# Designing a helical minibinder against a Nostoc methyltransferase

A phenylalanine in a loop near the target's C terminus marked this site, touching both helices of a 68-residue minibinder. The target was a class I SAM-dependent methyltransferase from an unclassified Nostoc. All structures and binding outcomes here were computed, not measured.

Target sequence: MDIYDADRANYYDLLFQYICTEYHEEVVKSLFPIIRDSNNILEIGVGTGLVAERVLKLKPNCNFTGIDISKQMLDLAKKRLGNKIKLVECDVLNMQLEESFDLAYSNSGVWYFLDTNTDNDTDNEYLLCSHINSIENNIIALRRVAEHLKMNGLLVLSAQGMHTDNVDKLPGDIIYQVKVSKTDTGIKRQYTVIRENNGEIISDTTGDFLILDSNKTKQLMEESGFEQIGIEGNKKLGKNFFLSKFHVYQKR

Starting binder: MKLSEEEKRERLEELLDWLEILLKMFIRMSEVIENHKGNDDPEVHDIAYNAKSDIFGTLHEMEEVINS

The predicted pose of the binder on its target:
């Protein structure tokens, strides 16, 4: 669902460009060794093109395609990148592109991994988190990605820290609250922003996520035509949301 | 795993570099939240929280290296 009008998309772009410059550079440092030899790249969830911009600085002759469900985000990506990138408004479930790619990647998009351990030593210590809340639809979406990859093409998915409950005071006299609850298939996250002085609920939104352990993740990916071949990136920094670590899958 | 004194120093330098990045992000986010009237976006607050959480996680890991 597209949650951004033009004003919110512009604010989001300026905010994240201003705040997250160093994080995006760390992401690209970790991603570049994986994509170095790829000439035809797809980004799933391109947003306003902040990661794509940095990739294209390192790979200016790469054929780069970005997809996103949000037209407003893509309009900003087009302003940022011009003709350096092909931008397509689509849902990954319905993706129909006329190209085959060497590699597709997603940074905290439709699929991402949750790092469940403290020592970073084992592949089976991760959970898959998906915005697509059914096994059947995940298979459909992943098979569409596989159909757009060349033989032995790669799917590269970011990792992040676990979703946890929190209640915290933030600048601006705001209480930020996240409640995580179990569902039959994963988790529900409820995000509440509260004005501290009067208890007014400023925002209250929810997300439902499919969560799979490593065995079920392996089954899902294999049924969808993918085999994990590694975990790459900076596994020594942070165990929370700001990771620059990637799970690498190969199309079979 | 037990680190040598040189390895401890190198690891602490990595963590300090990362901490500097996280502090910059948190300060910038705090400025946006205080100065922007549309600060009702839960994604904005999620980023601020996660930066703060990563700062504390980094400090904890530095303590573990020092005490190893």
């Amino acid at each position: 669902m597209d949650i951004y009008d033009a004003d919110r998309a512009n604010y989001y772009d300026l905010l994240f460009q201003y705040i997250c410059t160093e994080y995006h550079e760390e992401v690209v440092k970790s991603l570049f060794p994986i994509i170095r030899d790829s000439n035809n790249i797809l980004e799933i969830g391109v947003g306003t093109g902040l990661v794509a911009e940095r990739v294209l600085k390192l790979k200016p002759n790469c054929n780069f395609t970005g997809i996103d469900i949000s037209k407003q985000m893509l309009d900003l990506a087009k302003k940022r990148l011009g003709n350096k990138i092909k931008l397509v408004e689509c849902d990954v479930l319905n993706m129909q592109l006329e190209e085959s790619f060497d590699l597709a990647y997603s940074n905290s998009g439709v699929w991402y991994f949750l790092d469940t351990n403290t020592d970073n030593d084992t592949d089976n210590e991760y959970l898959l988190c998906s915005h697509i809340n059914s096994i059947e639809n995940n298979i459909i979406a992943l098979r569409r990605v596989a159909e757009h990859l060349k033989m032995n093409g790669l799917l590269v998915l970011s990792a992040q820290g676990m979703h946890t409950d929190n209640v915290d005071k933030l600048p601006g006299d705001i209480i930020y609250q996240v409640k995580v609850s179990k569902t039959d298939t994963g988790i529900k996250r409820q995000y509440t922003v509260i004005r501290e002085n009067n208890g007014e609920i400023i925002s209250d939104t929810t997300g439902d996520f499919l969560i799979l352990d490593s065995n079920k993740t392996k089954q899902l990916m294999e049924e969808s035509g993918f085999e994990q071949i590694g975990i790459e990136g900076n596994k020594k920094l942070g165990k929370n949301f700001f990771l620059s670590k990637f799970h690498v899958y190969q199309k079979r | 795993m037990k680190l040598s004194e040189e390895e401890k120093r190198e690891r602490l330098e990595e963590l300090l570099d990362w901490l500097e990045i996280l502090l910059k992000m948190f300060i910038r986010m705090s400025e946006v939240i205080e100065n922007h009237k549309g600060n009702d976006d839960p994604e904005v607050h999620d980023i601020a929280y996660n930066a703060k959480s990563d700062i504390f996680g980094t400090l904890h890991e530095m303590e573990e290296v020092i005490n190893s």

Each design was made from the best so far, called the working design. Replaced residues always belonged to the binder.

## 1. Valine in place of Arg28

Arg28, in helix 1, formed a salt bridge with target Glu22, hydrogen-bonded to the target's Tyr18 backbone and touched its Ile19. The variant was predicted to lose much of its affinity. No reliable pose emerged, probably because short, nonpolar valine could supply neither arginine's reach nor its charge.

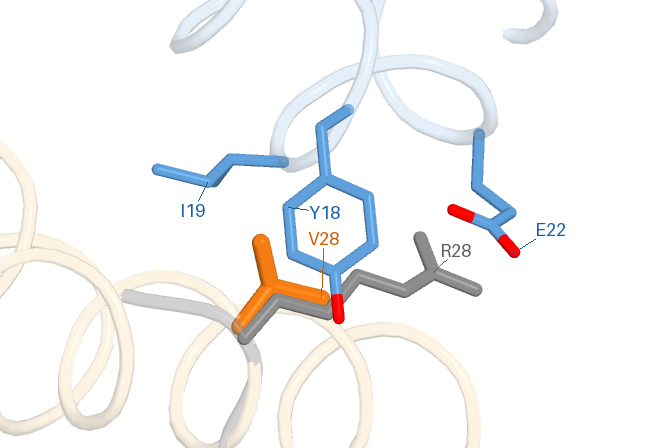
Valine (orange) in place of Arg28 (gray), overlaid on the earlier pose beside target Tyr18, Ile19 and Glu22 (blue). These views use one predicted model apiece and draw its polar contacts as dashes; the text counts only contacts that most of the models share.

## 2. Tyrosine in place of Ala48

Ala48, in helix 2, rested against target Leu170. In the model, this variant bound far more tightly than the start, and it became the working design. Tyr48 met the same leucine, plausibly covering more of its nonpolar surface. Elsewhere, binder Trp18 and Ile21 gained contact with target Tyr23, although a few other contacts lapsed.

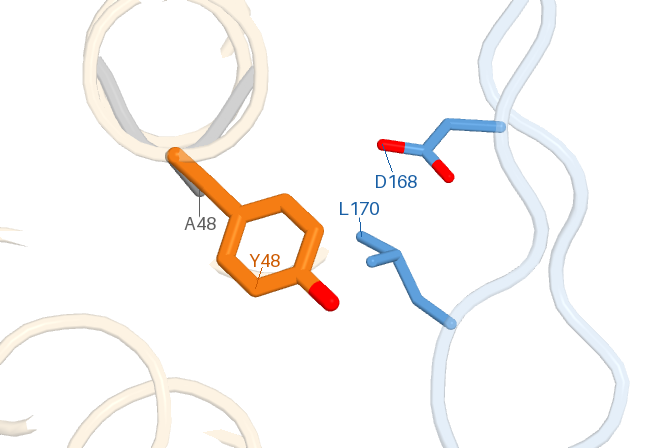
Tyrosine in place of Ala48, with target Asp168 and Leu170.

## 3. Arginine in place of Trp18, tyrosine in place of His45

Trp18, in helix 1, lay among target Tyr23, Glu26, Leu237, Phe242 and Leu243, while His45, in helix 2, touched target Asp168 and Tyr176. The computed result was a large loss of binding. Arg18 reached only target Lys236 and Leu237, and Tyr45 met target Leu170, Tyr176 and Val193. Trading an indole for a charge in a largely nonpolar patch was a likely cost, though either replacement could have contributed.

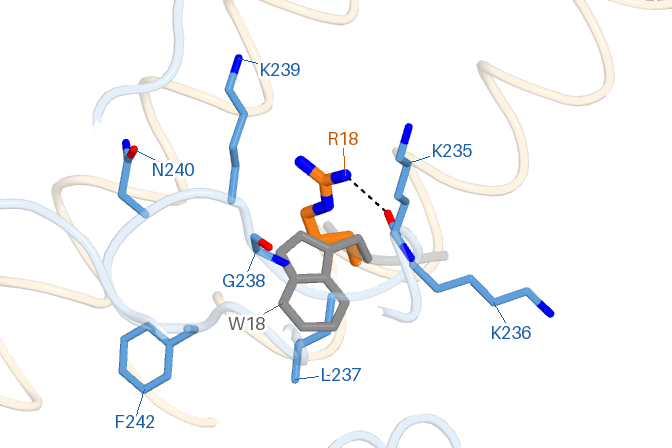
Arginine in place of Trp18, with target Lys236, Leu237 and Phe242.

## 4. Isoleucine in place of Glu31, glycine in place of Asp54

Glu31, in helix 1, hydrogen-bonded to target Tyr18, and Asp54, in helix 2, to the backbone of target Phe241 and Phe242. Predicted affinity worsened sharply. The binder could not be placed with confidence. Neither new residue could make those side-chain bonds, and glycine may also have loosened the helix.

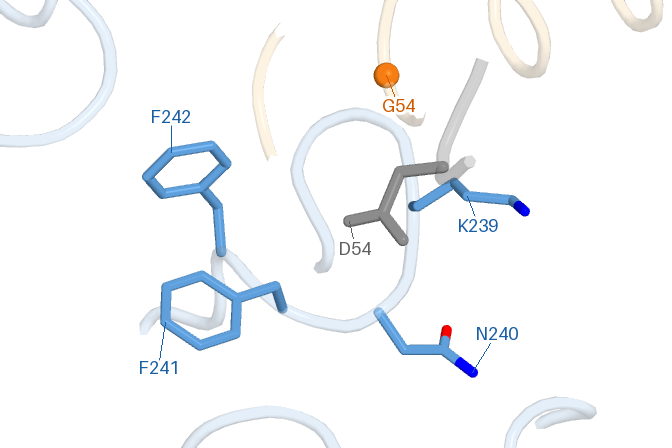
Glycine in place of Asp54, with target Asn240, Phe241 and Phe242.

## 5. Glutamine in place of Tyr49

Tyr49, in helix 2, leaned on Asn166 in a target strand. Carrying glutamine, the binder was impaired in modelled binding. Gln49 touched target Asn166 and Asp168, but hydrogen bonds elsewhere to target Tyr176 and Tyr191 disappeared. A flexible amide perhaps supported the helix less well than a flat ring.

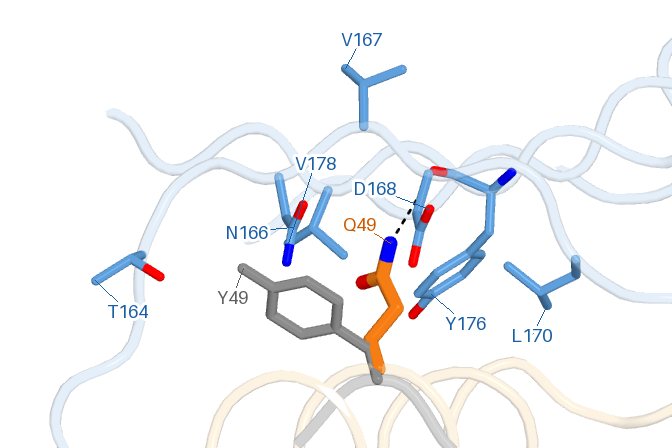
Glutamine in place of Tyr49, with target Asn166, Asp168 and Tyr176.

## 6. Arginine in place of Leu22, glycine in place of Ala51

Binder Leu22, in helix 1, contacted target Phe242, which Ala51, in helix 2, only grazed. The variant was expected to lose affinity. Arg22 hydrogen-bonded to target Asn240 and the Phe242 backbone, but binder Trp18 lost touch with target Phe242 and Leu243. That disturbed packing, or glycine's low helix propensity, may have outweighed the new bonds.

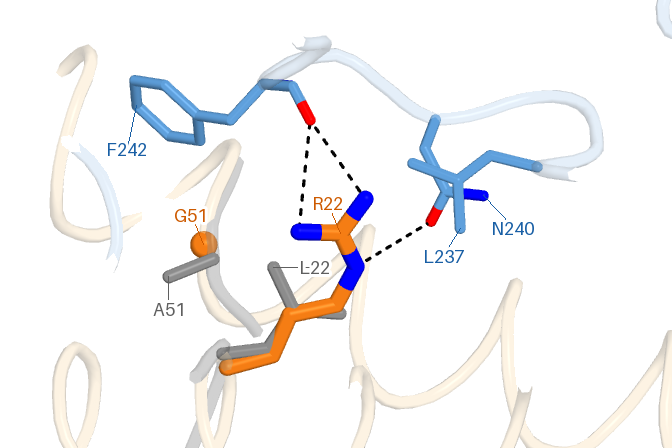
Arginine and glycine in place of Leu22 and Ala51, with target Leu237, Asn240 and Phe242.

## 7. Isoleucine in place of Asp46

Asp46, in helix 2, made a salt bridge with target Arg189 and a hydrogen bond to target Tyr191. As modelled, the variant bound far less tightly than the working design. It found no dependable pose, suggesting that these polar partners needed something a hydrocarbon side chain could not offer.

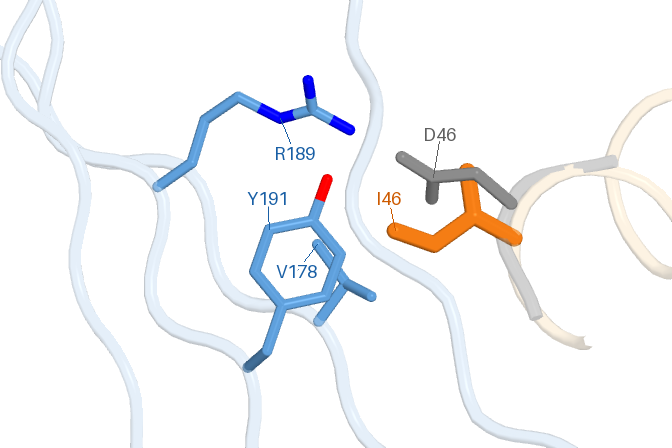
Isoleucine in place of Asp46, overlaid on the earlier pose beside target Arg189 and Tyr191.

## 8. Valine in place of Arg28, tryptophan in place of Asp41

Arg28 held target Tyr18, Ile19 and Glu22. Asp41, in the binder's loop, hydrogen-bonded to target Tyr12 and, through its backbone, to target Tyr176. The predicted result was a severe loss of binding, with the pose left uncertain. Valine alone had done similar harm in design 1, so the tryptophan's effect could not be read.

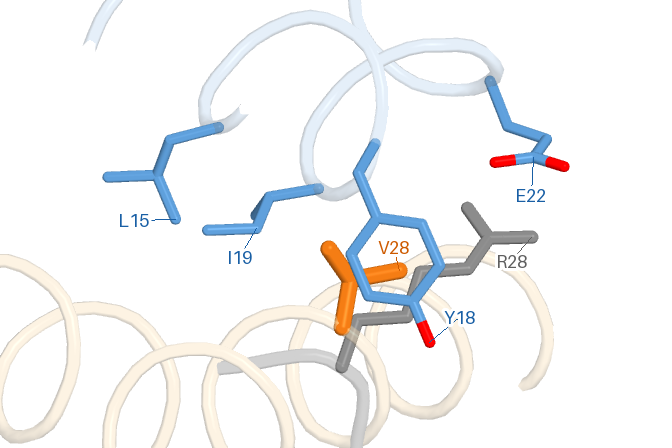
Valine in place of Arg28, overlaid on the earlier pose beside target Leu15, Tyr18, Ile19 and Glu22.

## 9. Threonine in place of Val32, lysine in place of Asn39

Val32, in helix 1, touched target Leu15, and the backbone of loop residue Asn39 bonded to target Tyr176. Computed affinity worsened. Thr32 still met that leucine and Lys39 reached target Ile174, while binder Asp41 lost its hydrogen bonds to target Tyr12 and Tyr176. A hydroxyl beside leucine or a rearranged loop could have been responsible.

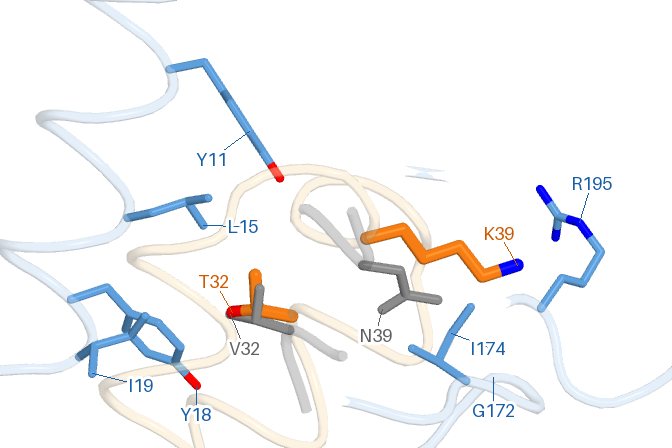
Threonine and lysine in place of Val32 and Asn39, with target Leu15 and Ile174.

## 10. Valine in place of Met25, leucine in place of Ile47

Met25, in helix 1, nestled among target Ile19, Tyr23 and Phe242, while Ile47, in helix 2, met target Phe16. With both replacements, predicted binding was greatly impaired, and no trustworthy complex formed. Both positions stayed nonpolar, so side-chain shape probably mattered at one or both.

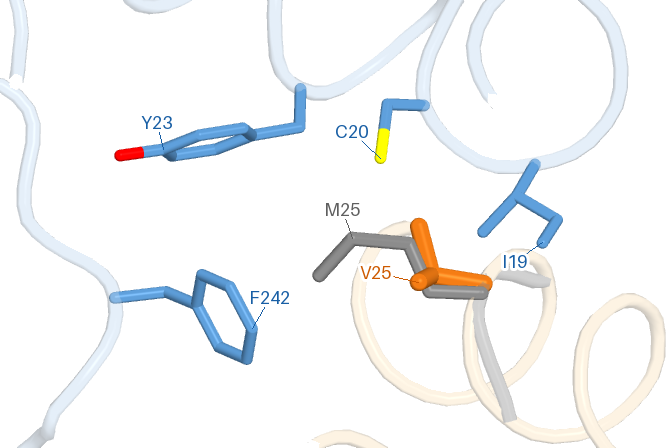
Valine in place of Met25, overlaid on the earlier pose beside target Ile19, Tyr23 and Phe242.

## 11. Isoleucine in place of Met25, phenylalanine in place of Tyr48

Met25 occupied that same nonpolar cluster, and Tyr48 lay against target Leu170. The variant was predicted to lose a great deal of affinity, and its placement was unresolved. Together with design 10, this suggested that beta-branched residues could not mimic long, flexible methionine. Neither design isolated position 25, however, and the missing tyrosine hydroxyl may have counted.

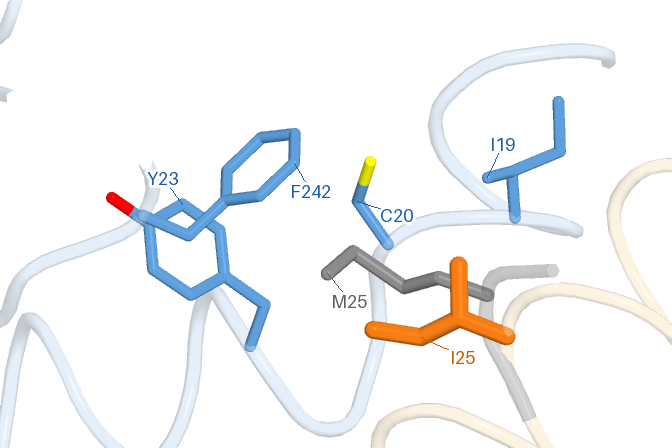
Isoleucine in place of Met25, overlaid on the earlier pose beside target Ile19, Cys20, Tyr23 and Phe242.

## 12. Phenylalanine in place of His45

His45 faced the target's strands at Asp168 and Tyr176. The modelled variant bound less tightly than the working design. Phe45 met target Leu170, Tyr176 and Val193, as tyrosine had in design 3. In both designs the backbone of binder Asp41 lost its bond to target Tyr176, so the larger rings may have displaced the binder's loop.

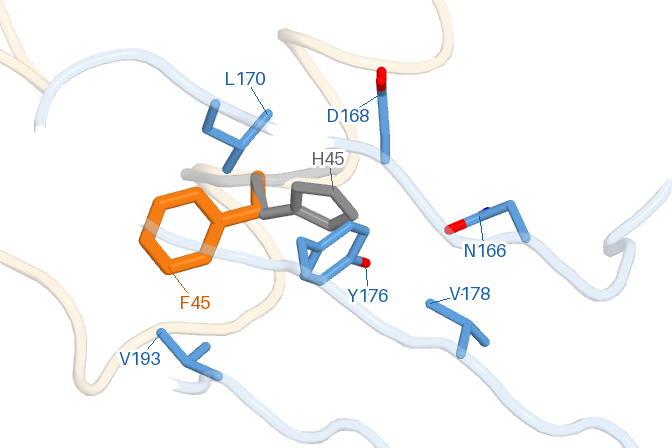
Phenylalanine in place of His45, with target Leu170, Tyr176 and Val193.

## 13. Isoleucine in place of Gly38, asparagine in place of Lys52

The backbone of loop residue Gly38 bonded to target Tyr176, and Lys52, in helix 2, formed a salt bridge with target Asp168. The expected result was a large loss of binding. No convincing pose remained. Isoleucine may have restricted a turn that glycine allowed, and neutral asparagine could not keep the ion pair.

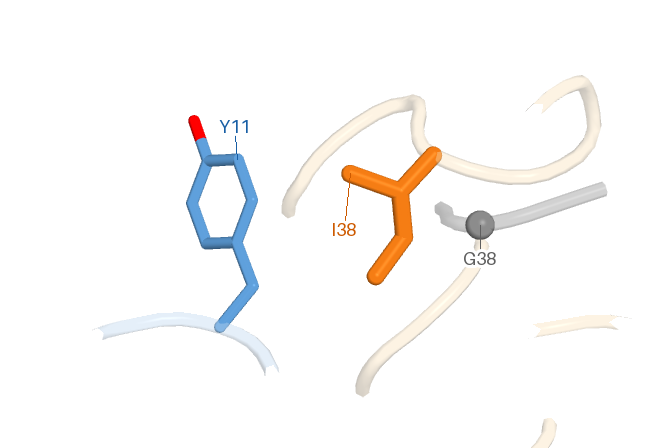
Isoleucine in place of Gly38, with target Tyr11.

## 14. Serine in place of Met29, aspartate in place of Gly57

Met29, in helix 1, touched target Ile19, while Gly57, in helix 2, had no consistent partner. Predicted affinity improved, and both replacements joined Tyr48 in the working design. Ser29 still met the isoleucine, and Asp57 brushed target Lys239 and Asn240. Binder Val32 now reached target Ile19, and binder His36 bonded to target Tyr11. Serine may have let helix 1 settle closer, or aspartate may have steadied helix 2 near a positive charge.

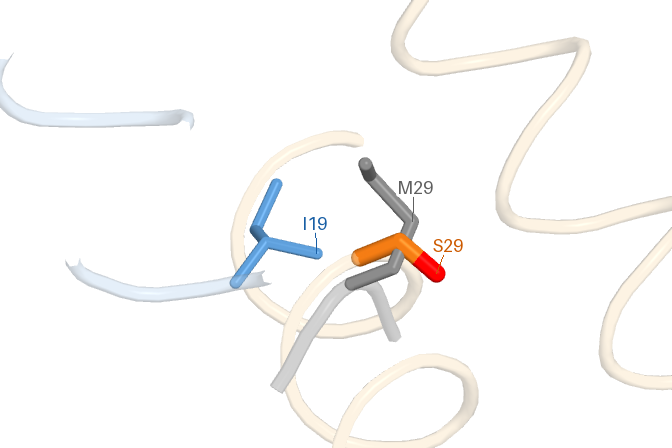
Serine in place of Met29, with target Ile19.

## 15. Tyrosine in place of Asp54

Asp54 hydrogen-bonded to the backbone of target Phe241 and Phe242. Carrying tyrosine, the binder was severely impaired in computed binding. Tyr54 touched target Phe242 and Leu243, but the pose shifted, and binder Trp18 and Met25 lost that phenylalanine. Glycine had also fared badly in design 4, consistent with this target loop favoring a compact hydrogen-bond acceptor.

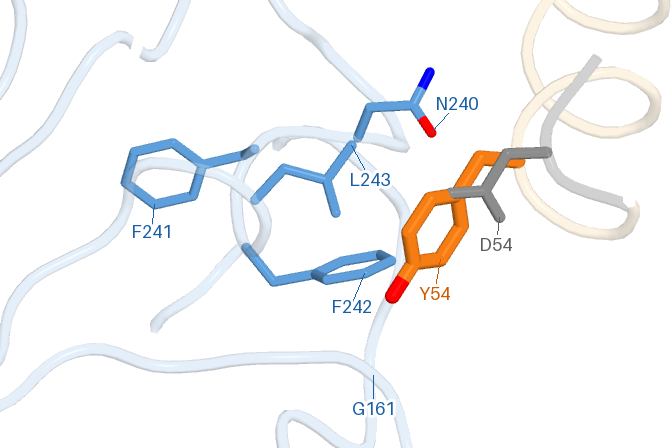
Tyrosine in place of Asp54, with target Asn240, Phe241, Phe242 and Leu243.

## 16. Isoleucine in place of Val44, glutamate in place of His60

In helix 2, Val44 touched target Phe16 and Ile19, while His60 made no lasting contact. The variant was predicted to gain affinity, and both replacements were kept. Ile44 additionally reached target Tyr12 and Leu15, whereas Glu60 found no steady partner. Fuller nonpolar packing was the likelier explanation, though the replacements were not tested separately.

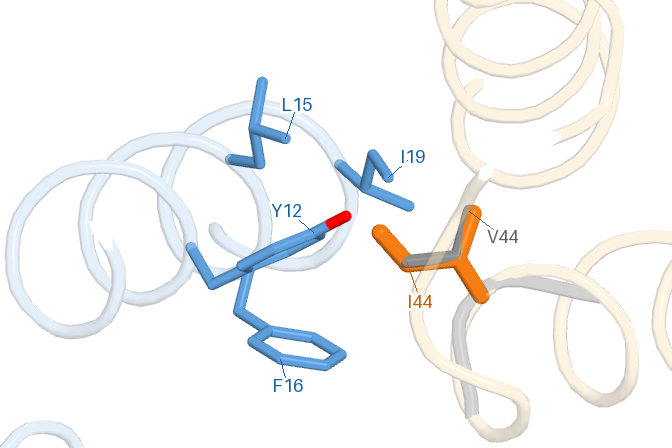
Isoleucine in place of Val44, with target Tyr12, Leu15, Phe16 and Ile19.

## What the target favored

Design 16 was the overall best, with far better predicted binding than the start. It carried Ser29, Ile44, Tyr48, Asp57 and Glu60.

Final binder: MKLSEEEKRERLEELLDWLEILLKMFIRSSEVIENHKGNDDPEIHDIYYNAKSDIFDTLEEMEEVINS

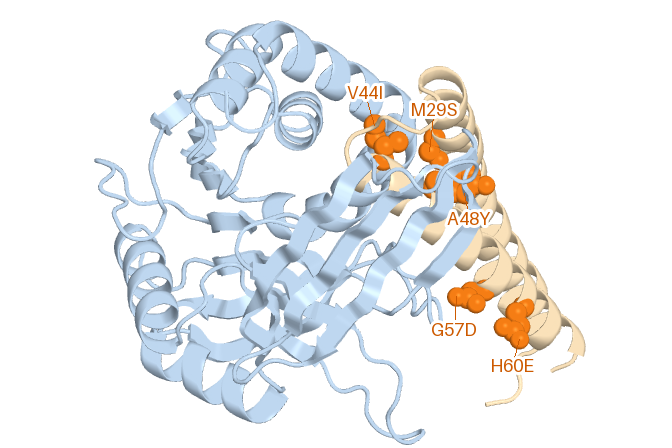
The final complex, with the target pale blue, the binder pale orange and side chains changed from the start as orange spheres.

The predictions favored closely fitted nonpolar contacts. Binder Trp18 and Met25 linked target Tyr23 to the loop at Phe242, while binder Val32, Ile44 and Ile47 covered the target helix around Leu15, Phe16 and Ile19. Against the target's strands, tyrosine was preferred at binder positions 48 and 49, with Tyr48 giving the clearest gain, and histidine at 45. Ser29 and Asp57 were favored as a pair.

Around this core, the models favored matched polar groups: binder Arg28 for target Glu22, binder Asp46 for target Arg189, binder Asp54 for the target's loop backbone and, less certainly, binder Lys52 for target Asp168.

The predictions argued against removing those charges or enlarging the ring at 45. On the weaker evidence of paired replacements, they also disfavored beta-branching at 25, arginine at 18 or 22, new glycines within helix 2 and bulkier residues in the binder's loop.